Designing a nanobody against a NIL domain-containing protein from Zeaxanthinibacter

Target sequence: MKVLAHVKDFSSISDKMKIQRNLSKIMNVRILDSDLHTQALTILCGNEFALEQAIRELDRIGLPATFQVLNGQKRSSERSPQPVI

Starting nanobody, numbered sequentially along the chain: QVQLQESGGGLVQPGGSLRLSCAASGRTSSGYYSGWFRQAPGKGREFVASIRWDGGSTDYTDSVKGRFTISRDNAKNTMYLQMNNLKPEDTATYYCARLLTSDREYTESTVYHWGQGTQVTVSS

A model of the two together, with the target as the first chain:
């Protein structure tokens, strides 16, 4: 599953290195992208356990987050409001 | 596949008490935060209470502080909401939820698993 994480305290290259180091140790978690300017991570989680470990680890290192599971970019409209989303 | 099932709802007089339970079917992940939301007729679902997976942190919406207590029993994979001094404005369908937030953003968009709902009616 592909996850967009908003990390409200993500503000420095030091934070970026902490995220990369600590999330890389979690089985079935892979960082696809991280962006300081939007305070966002894109990650792949292999299952719900990996998802929960990732959010737990981010909280442990002082970078609490809110996750959104993405339904795929090409088809955001289906069970959502309007046809193009 | 997680299934969450609430129980313990019912009709109660003002000032009364109820205890809601939320059981997960099968052996599932514990979630990071779990909580309770409620929906009154004609309104959206609103946050009521949350508890961290280890029981070490809880939050409550202001209108229930001092009256409601959230707890969990990890051995039974069950979460509870003790509701005391119930008022008519507490009348709602109560849903348990698993949350995808550690920054205390308790909204419907942060819920990744919903329960089926249990009705609580507070009326004389």
């Amino acid at each position: 599953m592909k996850v967009l994480a908003h990390v409200k305290d993500f503000s420095s290259i030091s934070d970026k290195m902490k995220i990369q180091r600590n999330l890389s140790k979690i089985m079935n978690v892979r960082i696809l992208d991280s962006d300081l300017h939007t305070q966002a991570l894109t990650i792949l989680c292999g299952n719900e356990f990996a998802l929960e470990q990732a959010i737990r680890e981010l909280d442990r290192i002082g970078l609490p987050a809110t996750f959104q599971v993405l339904n795929g970019q090409k088809r955001s409209s289906e069970r959502s409001p309007q046809p193009v989303i | 596949q997680v299934q969450l099932q609430e129980s313990g709802g019912g009709l109660v007089q003002p000032g009364g008490s109820l205890r809601l339970s939320c059981a997960a079917s099968g052996r599932t992940s514990s979630g990071y935060y779990s909580g309770w939301f409620r929906q009154a007729p004609g309104k959206g679902r609103e946050f009521v209470a949350s508890i961290r997976w280890d029981g070490g942190s809880t939050d409550y919406t202001d209108s229930v502080k001092g009256r409601f207590t959230i707890s969990r029993d990890n051995a039974k994979n069950t979460m509870y909401l003790q509701m005391n001094n119930l008022k008519p404005e507490d009348t709602a369908t109560y849903y348990c939820a698993r949350l995808l937030t550690s920054d205390r953003e308790y909204t419907e968009s942060t819920v990744y698993h919903w329960g089926q709902g249990t009705q609580v009616t507070v009326s004389s």

Every structure and binding outcome here is computed, and none has been measured.

Problem: Ser102, in the nanobody's CDR3, rests against target Asp59 and hydrogen-bonds to the backbone of target Ala65. Should p.Ser102Ile be avoided?

Solution: Yes, predicted binding drops, and the starting design remains the template. No reliable pose emerges. Isoleucine has no hydroxyl to offer the target's backbone, and its branched side chain may crowd the site.

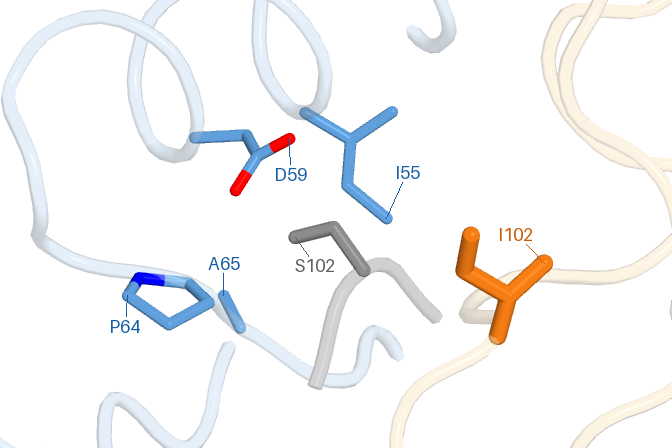
p.Ser102Ile overlaid on the template's pose near target Asp59 and Ala65, with the old side chain gray, the new one orange and target residues blue. The close-ups each come from a single predicted structure, whose polar contacts are dashed; the discussion ignores those that don't recur across predictions.

Problem: Tyr32 in CDR1 lies against the target's helical Ile55, Arg56 and Asp59, hydrogen-bonding to the last. Asp103 in CDR3 touches target Pro64 and hydrogen-bonds to Thr66. Does p.Tyr32Arg/p.Asp103Gly improve recognition of the target?

Solution: No, predicted recognition worsens sharply, and the binder cannot be placed with confidence. Arginine might repel target Arg56, while glycine might make CDR3 too flexible.

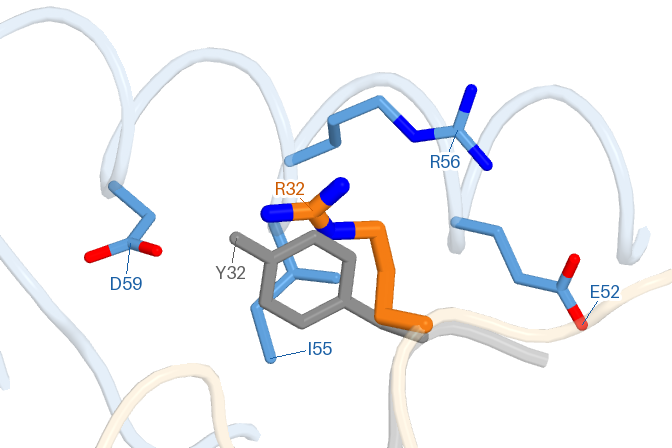
p.Tyr32Arg overlaid on the template's pose near target Ile55, Arg56 and Asp59.

Problem: Trp53 in CDR2 leans on target Arg56, which Tyr32 also touches. Is the p.Tyr32Met/p.Trp53Tyr variant predicted to be the better binder?

Solution: No, it is predicted to be comparable, so the template stays. Met32 keeps tyrosine's packing without its hydrogen bond, and Tyr53 still meets Arg56. New contacts, including a salt bridge from binder Arg52 to target Asp59, may offset the loss.

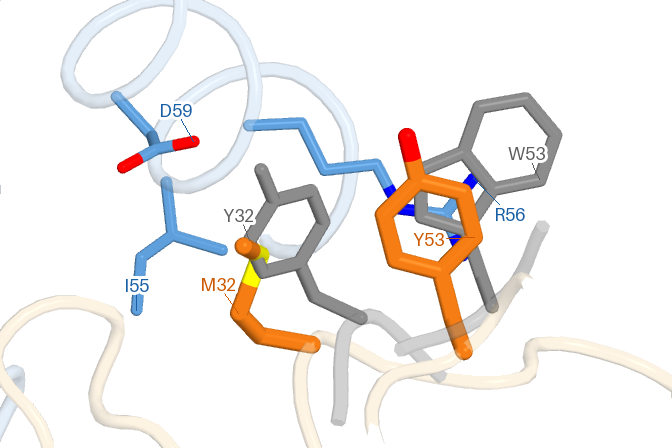
p.Tyr32Met/p.Trp53Tyr beside target Ile55, Arg56 and Asp59.

Problem: Thr101 and Thr110 in CDR3 both touch Thr66 on a target strand, and Thr101 hydrogen-bonds to it. Say what p.Thr101His/p.Thr110Ser does to the interaction.

Solution: It greatly loosens the predicted interaction, leaving no dependable pose. A histidine ring may fit poorly where a compact threonine sat, though the serine could also contribute.

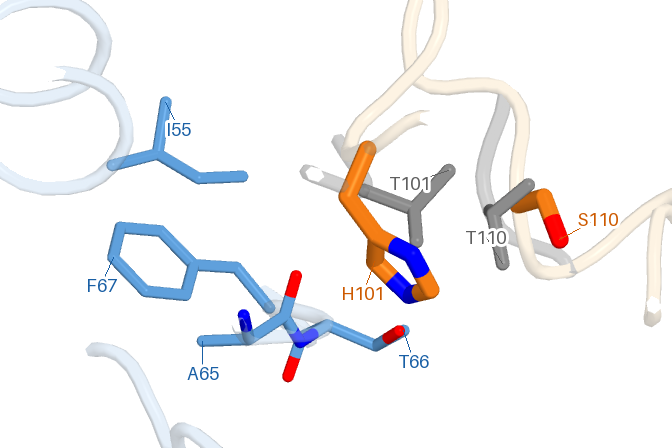
p.Thr101His/p.Thr110Ser overlaid on the template's pose near target Ala65, Thr66 and Phe67.

Problem: Return to the binder's Trp53, resting on target Arg56. Should p.Trp53Tyr on its own be avoided?

Solution: No, it boosts predicted binding, and this variant becomes the template. Tyr53 keeps the Arg56 contact, and binder Glu105 now reaches target Thr66. Aromatic rings pair well with arginine, and the smaller one may settle more easily. In hindsight, Met32 probably cancelled this benefit in round 3.

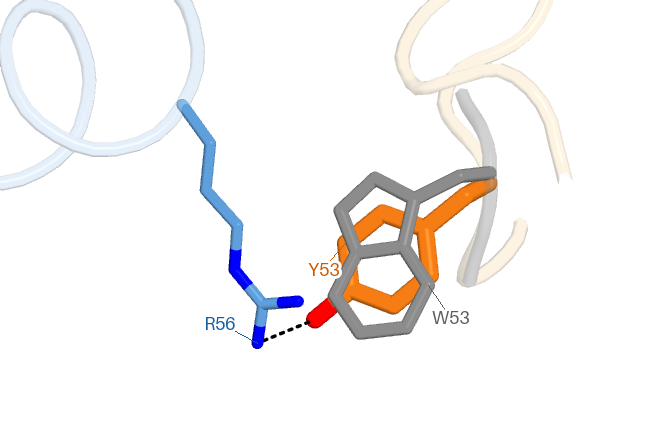
p.Trp53Tyr beside target Arg56.

Problem: Tyr32 still covers target Ile55, Arg56 and Asp59. Leu100 in CDR3 touches target Leu51 and Phe67, pairing backbone to backbone with Phe67. Does p.Tyr32Ala/p.Leu100Met improve recognition?

Solution: Yes, predicted recognition improves greatly, and both mutations enter the template. The binder shifts. Met100 keeps the backbone pairing and lies along target Phe67, Gln68 and Val69, while Ala32 touches Glu52. Binder Tyr33 takes over hydrogen bonding to Asp59, Gly31 switches its backbone bond from Glu52 to Arg56, and Thr110 leaves Thr66. Less bulk against the helix and a flexible chain along the strand may allow a better fit, but neither mutation can be credited alone.

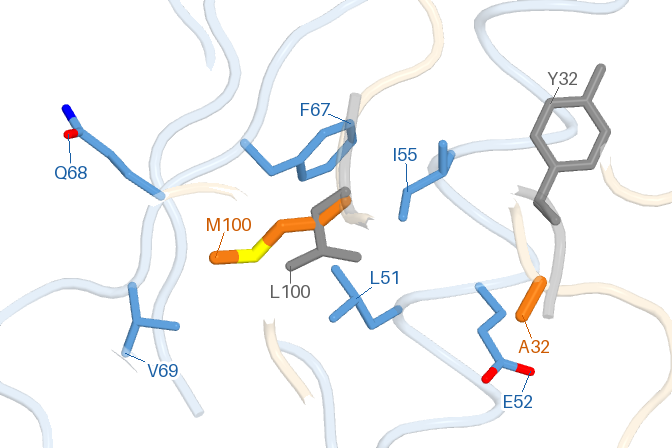
p.Tyr32Ala/p.Leu100Met near target Glu52, Ile55, Phe67, Gln68 and Val69, with the earlier binder overlaid on the variant's pose.

Problem: The binder's Ala32 touches target Glu52, and its Thr101 hydrogen-bonds to target Thr66. Is p.Ala32Pro/p.Thr101Tyr predicted to make the better binder?

Solution: No, it is predicted to be far worse, and its placement is uncertain. Proline may distort CDR1. A ring at position 101 again accompanies a large loss, suggesting limited room, although neither ring is tested alone.

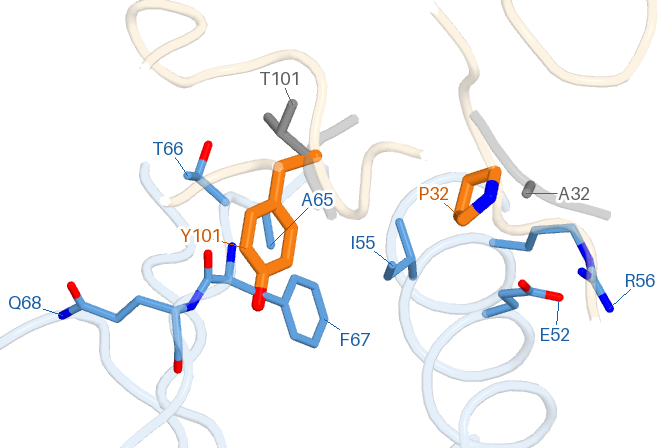
p.Ala32Pro/p.Thr101Tyr overlaid on the template's pose near target Glu52, Ile55 and Thr66.

Problem: The binder's Met100 follows the target strand from Phe67 to Val69, and its Ser102 bonds to the backbone of target Ala65. Say what p.Met100Gln/p.Ser102Val does to the interaction.

Solution: It loosens the predicted interaction considerably, and no convincing pose is found. Glutamine brings a polar amide to a largely hydrophobic contact, while valine, like isoleucine earlier, replaces serine's hydroxyl with branched bulk. Either could be responsible.

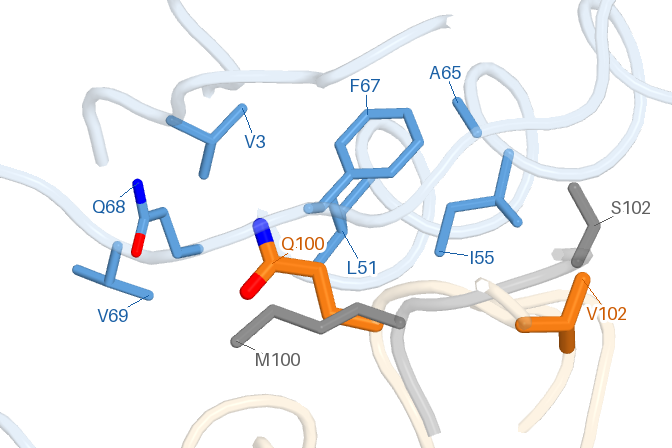
p.Met100Gln/p.Ser102Val overlaid on the template's pose near target Ala65, Phe67 and Val69.

Problem: In CDR3, Asp103 now forms a salt bridge with target Lys8 and touches Pro64 and Ala65, while Glu108 sits against the like-charged target Glu78. Should p.Asp103Glu/p.Glu108Lys be avoided?

Solution: Yes, predicted binding drops steeply, with no trustworthy pose. Charge alone would favor this pair, since it keeps one acid and removes a repulsion. The longer glutamate may not fit against the target's loops, but the cause is unresolved.

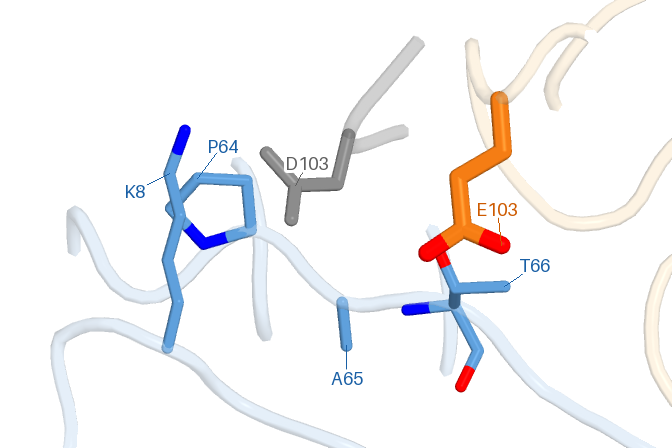
p.Asp103Glu overlaid on the template's pose near target Lys8, Pro64 and Ala65.

Problem: Ser30 in CDR1 has no lasting contact with the target. Does p.Ser30Phe improve recognition?

Solution: No, predicted recognition is much worse, and the pose becomes uncertain. No lost contact explains this. An exposed hydrophobic ring might alter how CDR1 folds.

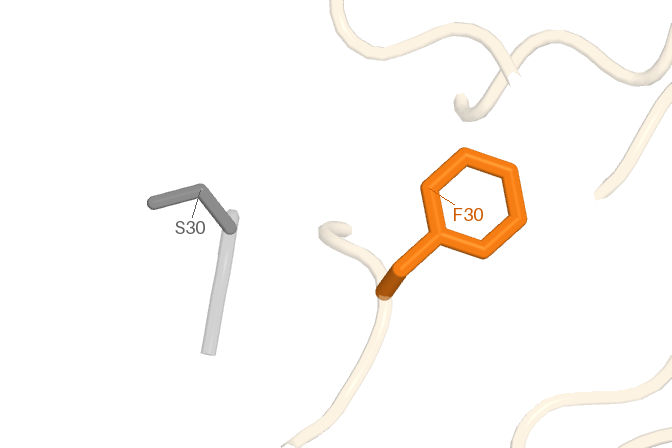
p.Ser30Phe overlaid on the template's pose, with no target residue close enough to draw.

Problem: Arg27 in CDR1 rests on the target's helical Phe49, while the binder's Ser30 remains free. Is p.Arg27Ser/p.Ser30Arg predicted to make the better binder?

Solution: Yes, it is predicted to be better, and both mutations join the template. Yet binder positions 27 and 29 both lose touch with Phe49, and Arg30 sits near the like-charged target Arg56. These contacts do not account for the gain.

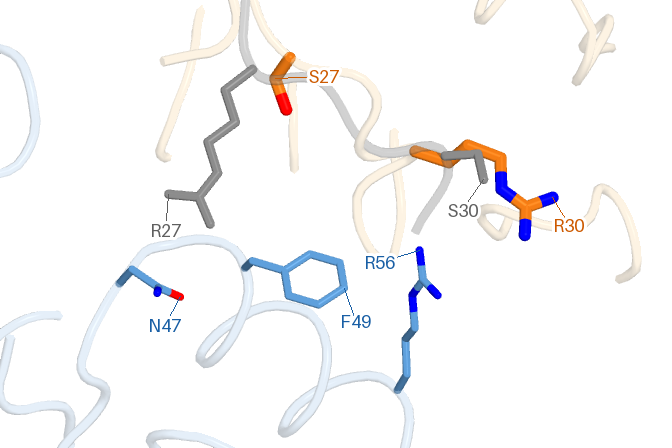
p.Arg27Ser/p.Ser30Arg near target Phe49 and Arg56.

Problem: The binder's Met100 and Ser102 pair their backbones with target Phe67 and Ala65, respectively, and Ser102 also touches Asp59 and Pro64. Say what p.Met100Thr/p.Ser102Lys does to the interaction.

Solution: It markedly loosens the predicted interaction, and the binder moves. Thr100 touches target Ile55 and bonds to the Phe67 backbone, but misses Gln68 and Val69. Lys102 finds no stable partner, and binder Thr101 loses its bond to Ala65. Disrupted pairing along the strand is the likely cost.

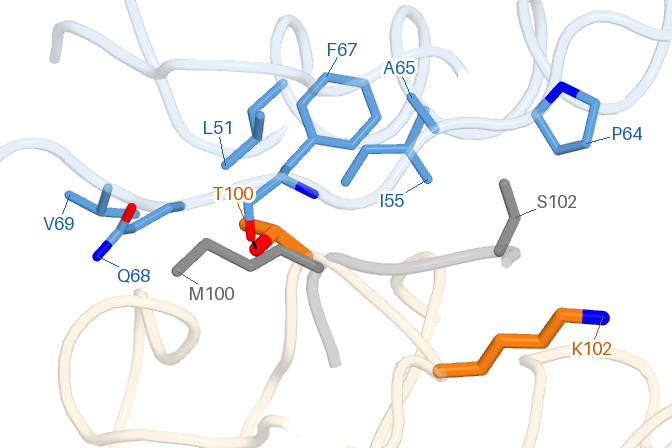
p.Met100Thr/p.Ser102Lys near target Ile55, Ala65, Phe67 and Val69.

Problem: In CDR1, Ser29 hydrogen-bonds to target Glu52, and Tyr33 both touches and hydrogen-bonds to target Asp59. Should p.Ser29Lys/p.Tyr33His be avoided?

Solution: Yes, predicted binding falls a long way. In a shifted pose, Lys29 makes no steady contact despite the nearby acid, and His33 touches Ile55 and Asp59 without the hydrogen bond. A salt bridge from binder Arg52 to Asp59 apparently cannot make up for these losses.

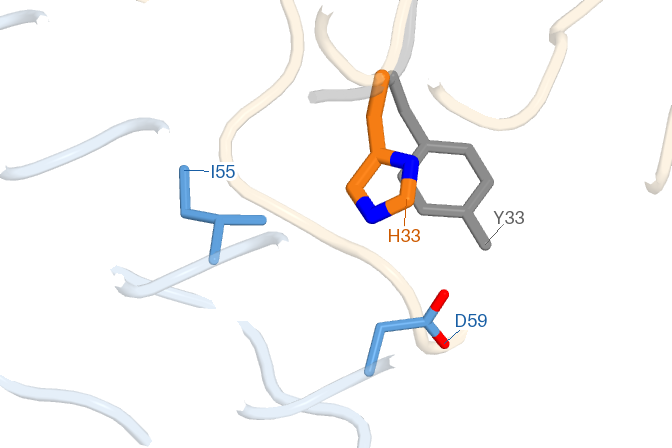
p.Tyr33His beside target Ile55 and Asp59.

Problem: The binder's Tyr33 holds target Asp59, and its Tyr53 lies against target Arg56. Does p.Tyr33Gln/p.Tyr53Phe improve recognition?

Solution: No, predicted recognition worsens greatly. Gln33 only grazes target Ile55, Phe53 touches Ile55 and Arg56, and binder Gly31 loses its bond to Arg56. CDR1 probably grips the helix less well, though either mutation could contribute.

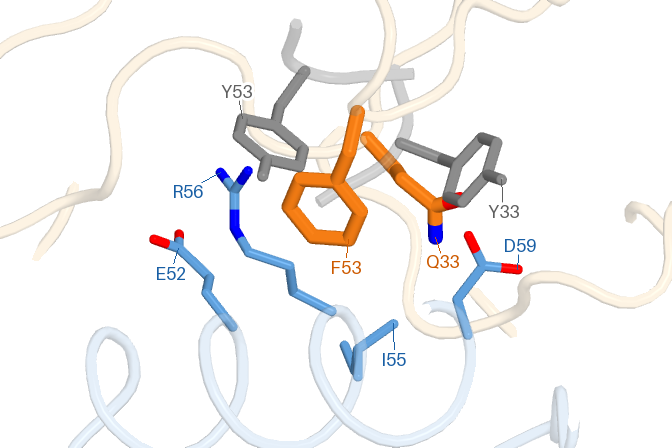
p.Tyr33Gln/p.Tyr53Phe near target Ile55, Arg56 and Asp59.

Problem: The binder's Tyr33 bonds to target Asp59, and its Asp103 pairs with target Lys8. Is p.Tyr33Arg/p.Asp103Asn predicted to make the better binder?

Solution: No, it is predicted to be comparable, and the template stands. Arg33 has no settled contact. Asn103 gives up the salt bridge but stays against target Pro64 and Ala65, and both it and binder Glu105 hydrogen-bond to Thr66. These bonds may compensate, so neither original interaction appears indispensable.

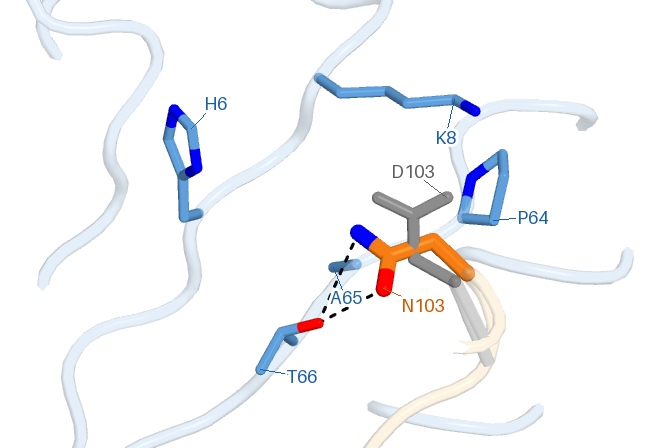
p.Asp103Asn near target Lys8, Pro64, Ala65 and Thr66.

Problem: Consider the binder's Tyr33 by itself, with its hydrogen bond to target Asp59. Say what p.Tyr33Asn does to the interaction.

Solution: It loosens the predicted interaction substantially. Asn33 merely brushes target Ile55, binder Ala32 slips from Ile55 to Glu52, and Thr101 loses its bond to Ala65. Asparagine is probably too short to replace tyrosine, and here nothing appears to compensate.

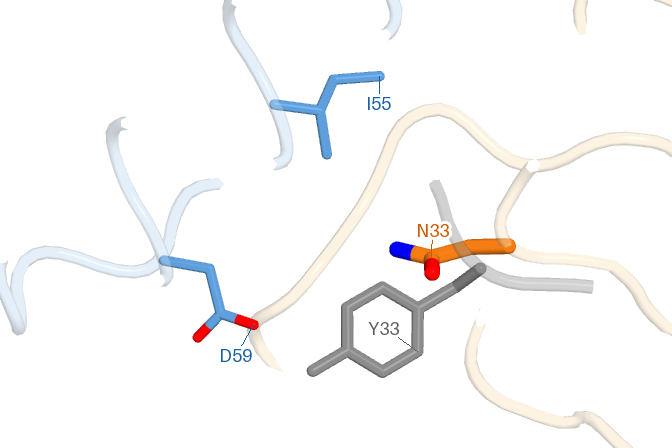
p.Tyr33Asn beside target Ile55 and Asp59.

The best design is the template from round 11, carrying p.Arg27Ser/p.Ser30Arg/p.Tyr32Ala/p.Trp53Tyr/p.Leu100Met. It has a confidently modelled interface and is predicted to bind far better than the starting nanobody.

Final sequence: QVQLQESGGGLVQPGGSLRLSCAASGSTSRGAYSGWFRQAPGKGREFVASIRYDGGSTDYTDSVKGRFTISRDNAKNTMYLQMNNLKPEDTATYYCARLMTSDREYTESTVYHWGQGTQVTVSS

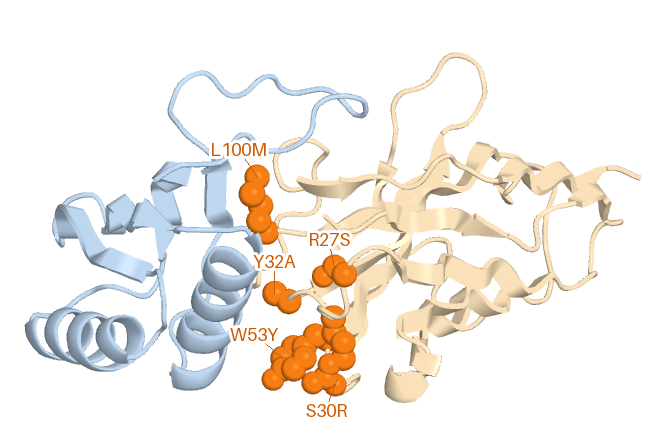
The whole final complex, with the target pale blue, the binder pale orange and side chains that differ from the start as orange spheres.

What does this target want from a binder? Along its stretch from Ala65 to Val69, the predictions favor backbone pairing with CDR3, a flexible hydrophobic methionine at binder position 100, and small hydroxyl-bearing residues at 101 and 102. Position 103 accepts aspartate, which reaches target Lys8, and asparagine is tolerated alongside Arg33.

Against the target's helix, the predictions favor a small alanine at binder position 32, in combination with Met100, and tyrosines at 33 and 53 to meet Asp59 and Arg56. The helix's acids also find partners: binder Ser29, Arg98 and Tyr112 engage Glu52, and His113 engages Glu48, although only Ser29 among these was varied.

The predictions disfavor isoleucine at binder position 102, phenylalanine at 30 and asparagine at 33, each tested alone. Paired mutations add more tentative warnings against rings at 101, polar side chains at 100, and valine or lysine at 102. Charge matching alone is a poor guide here, and the favored designs are those whose side chains appear to let CDR3 lie along the strand while CDR1 holds the helix.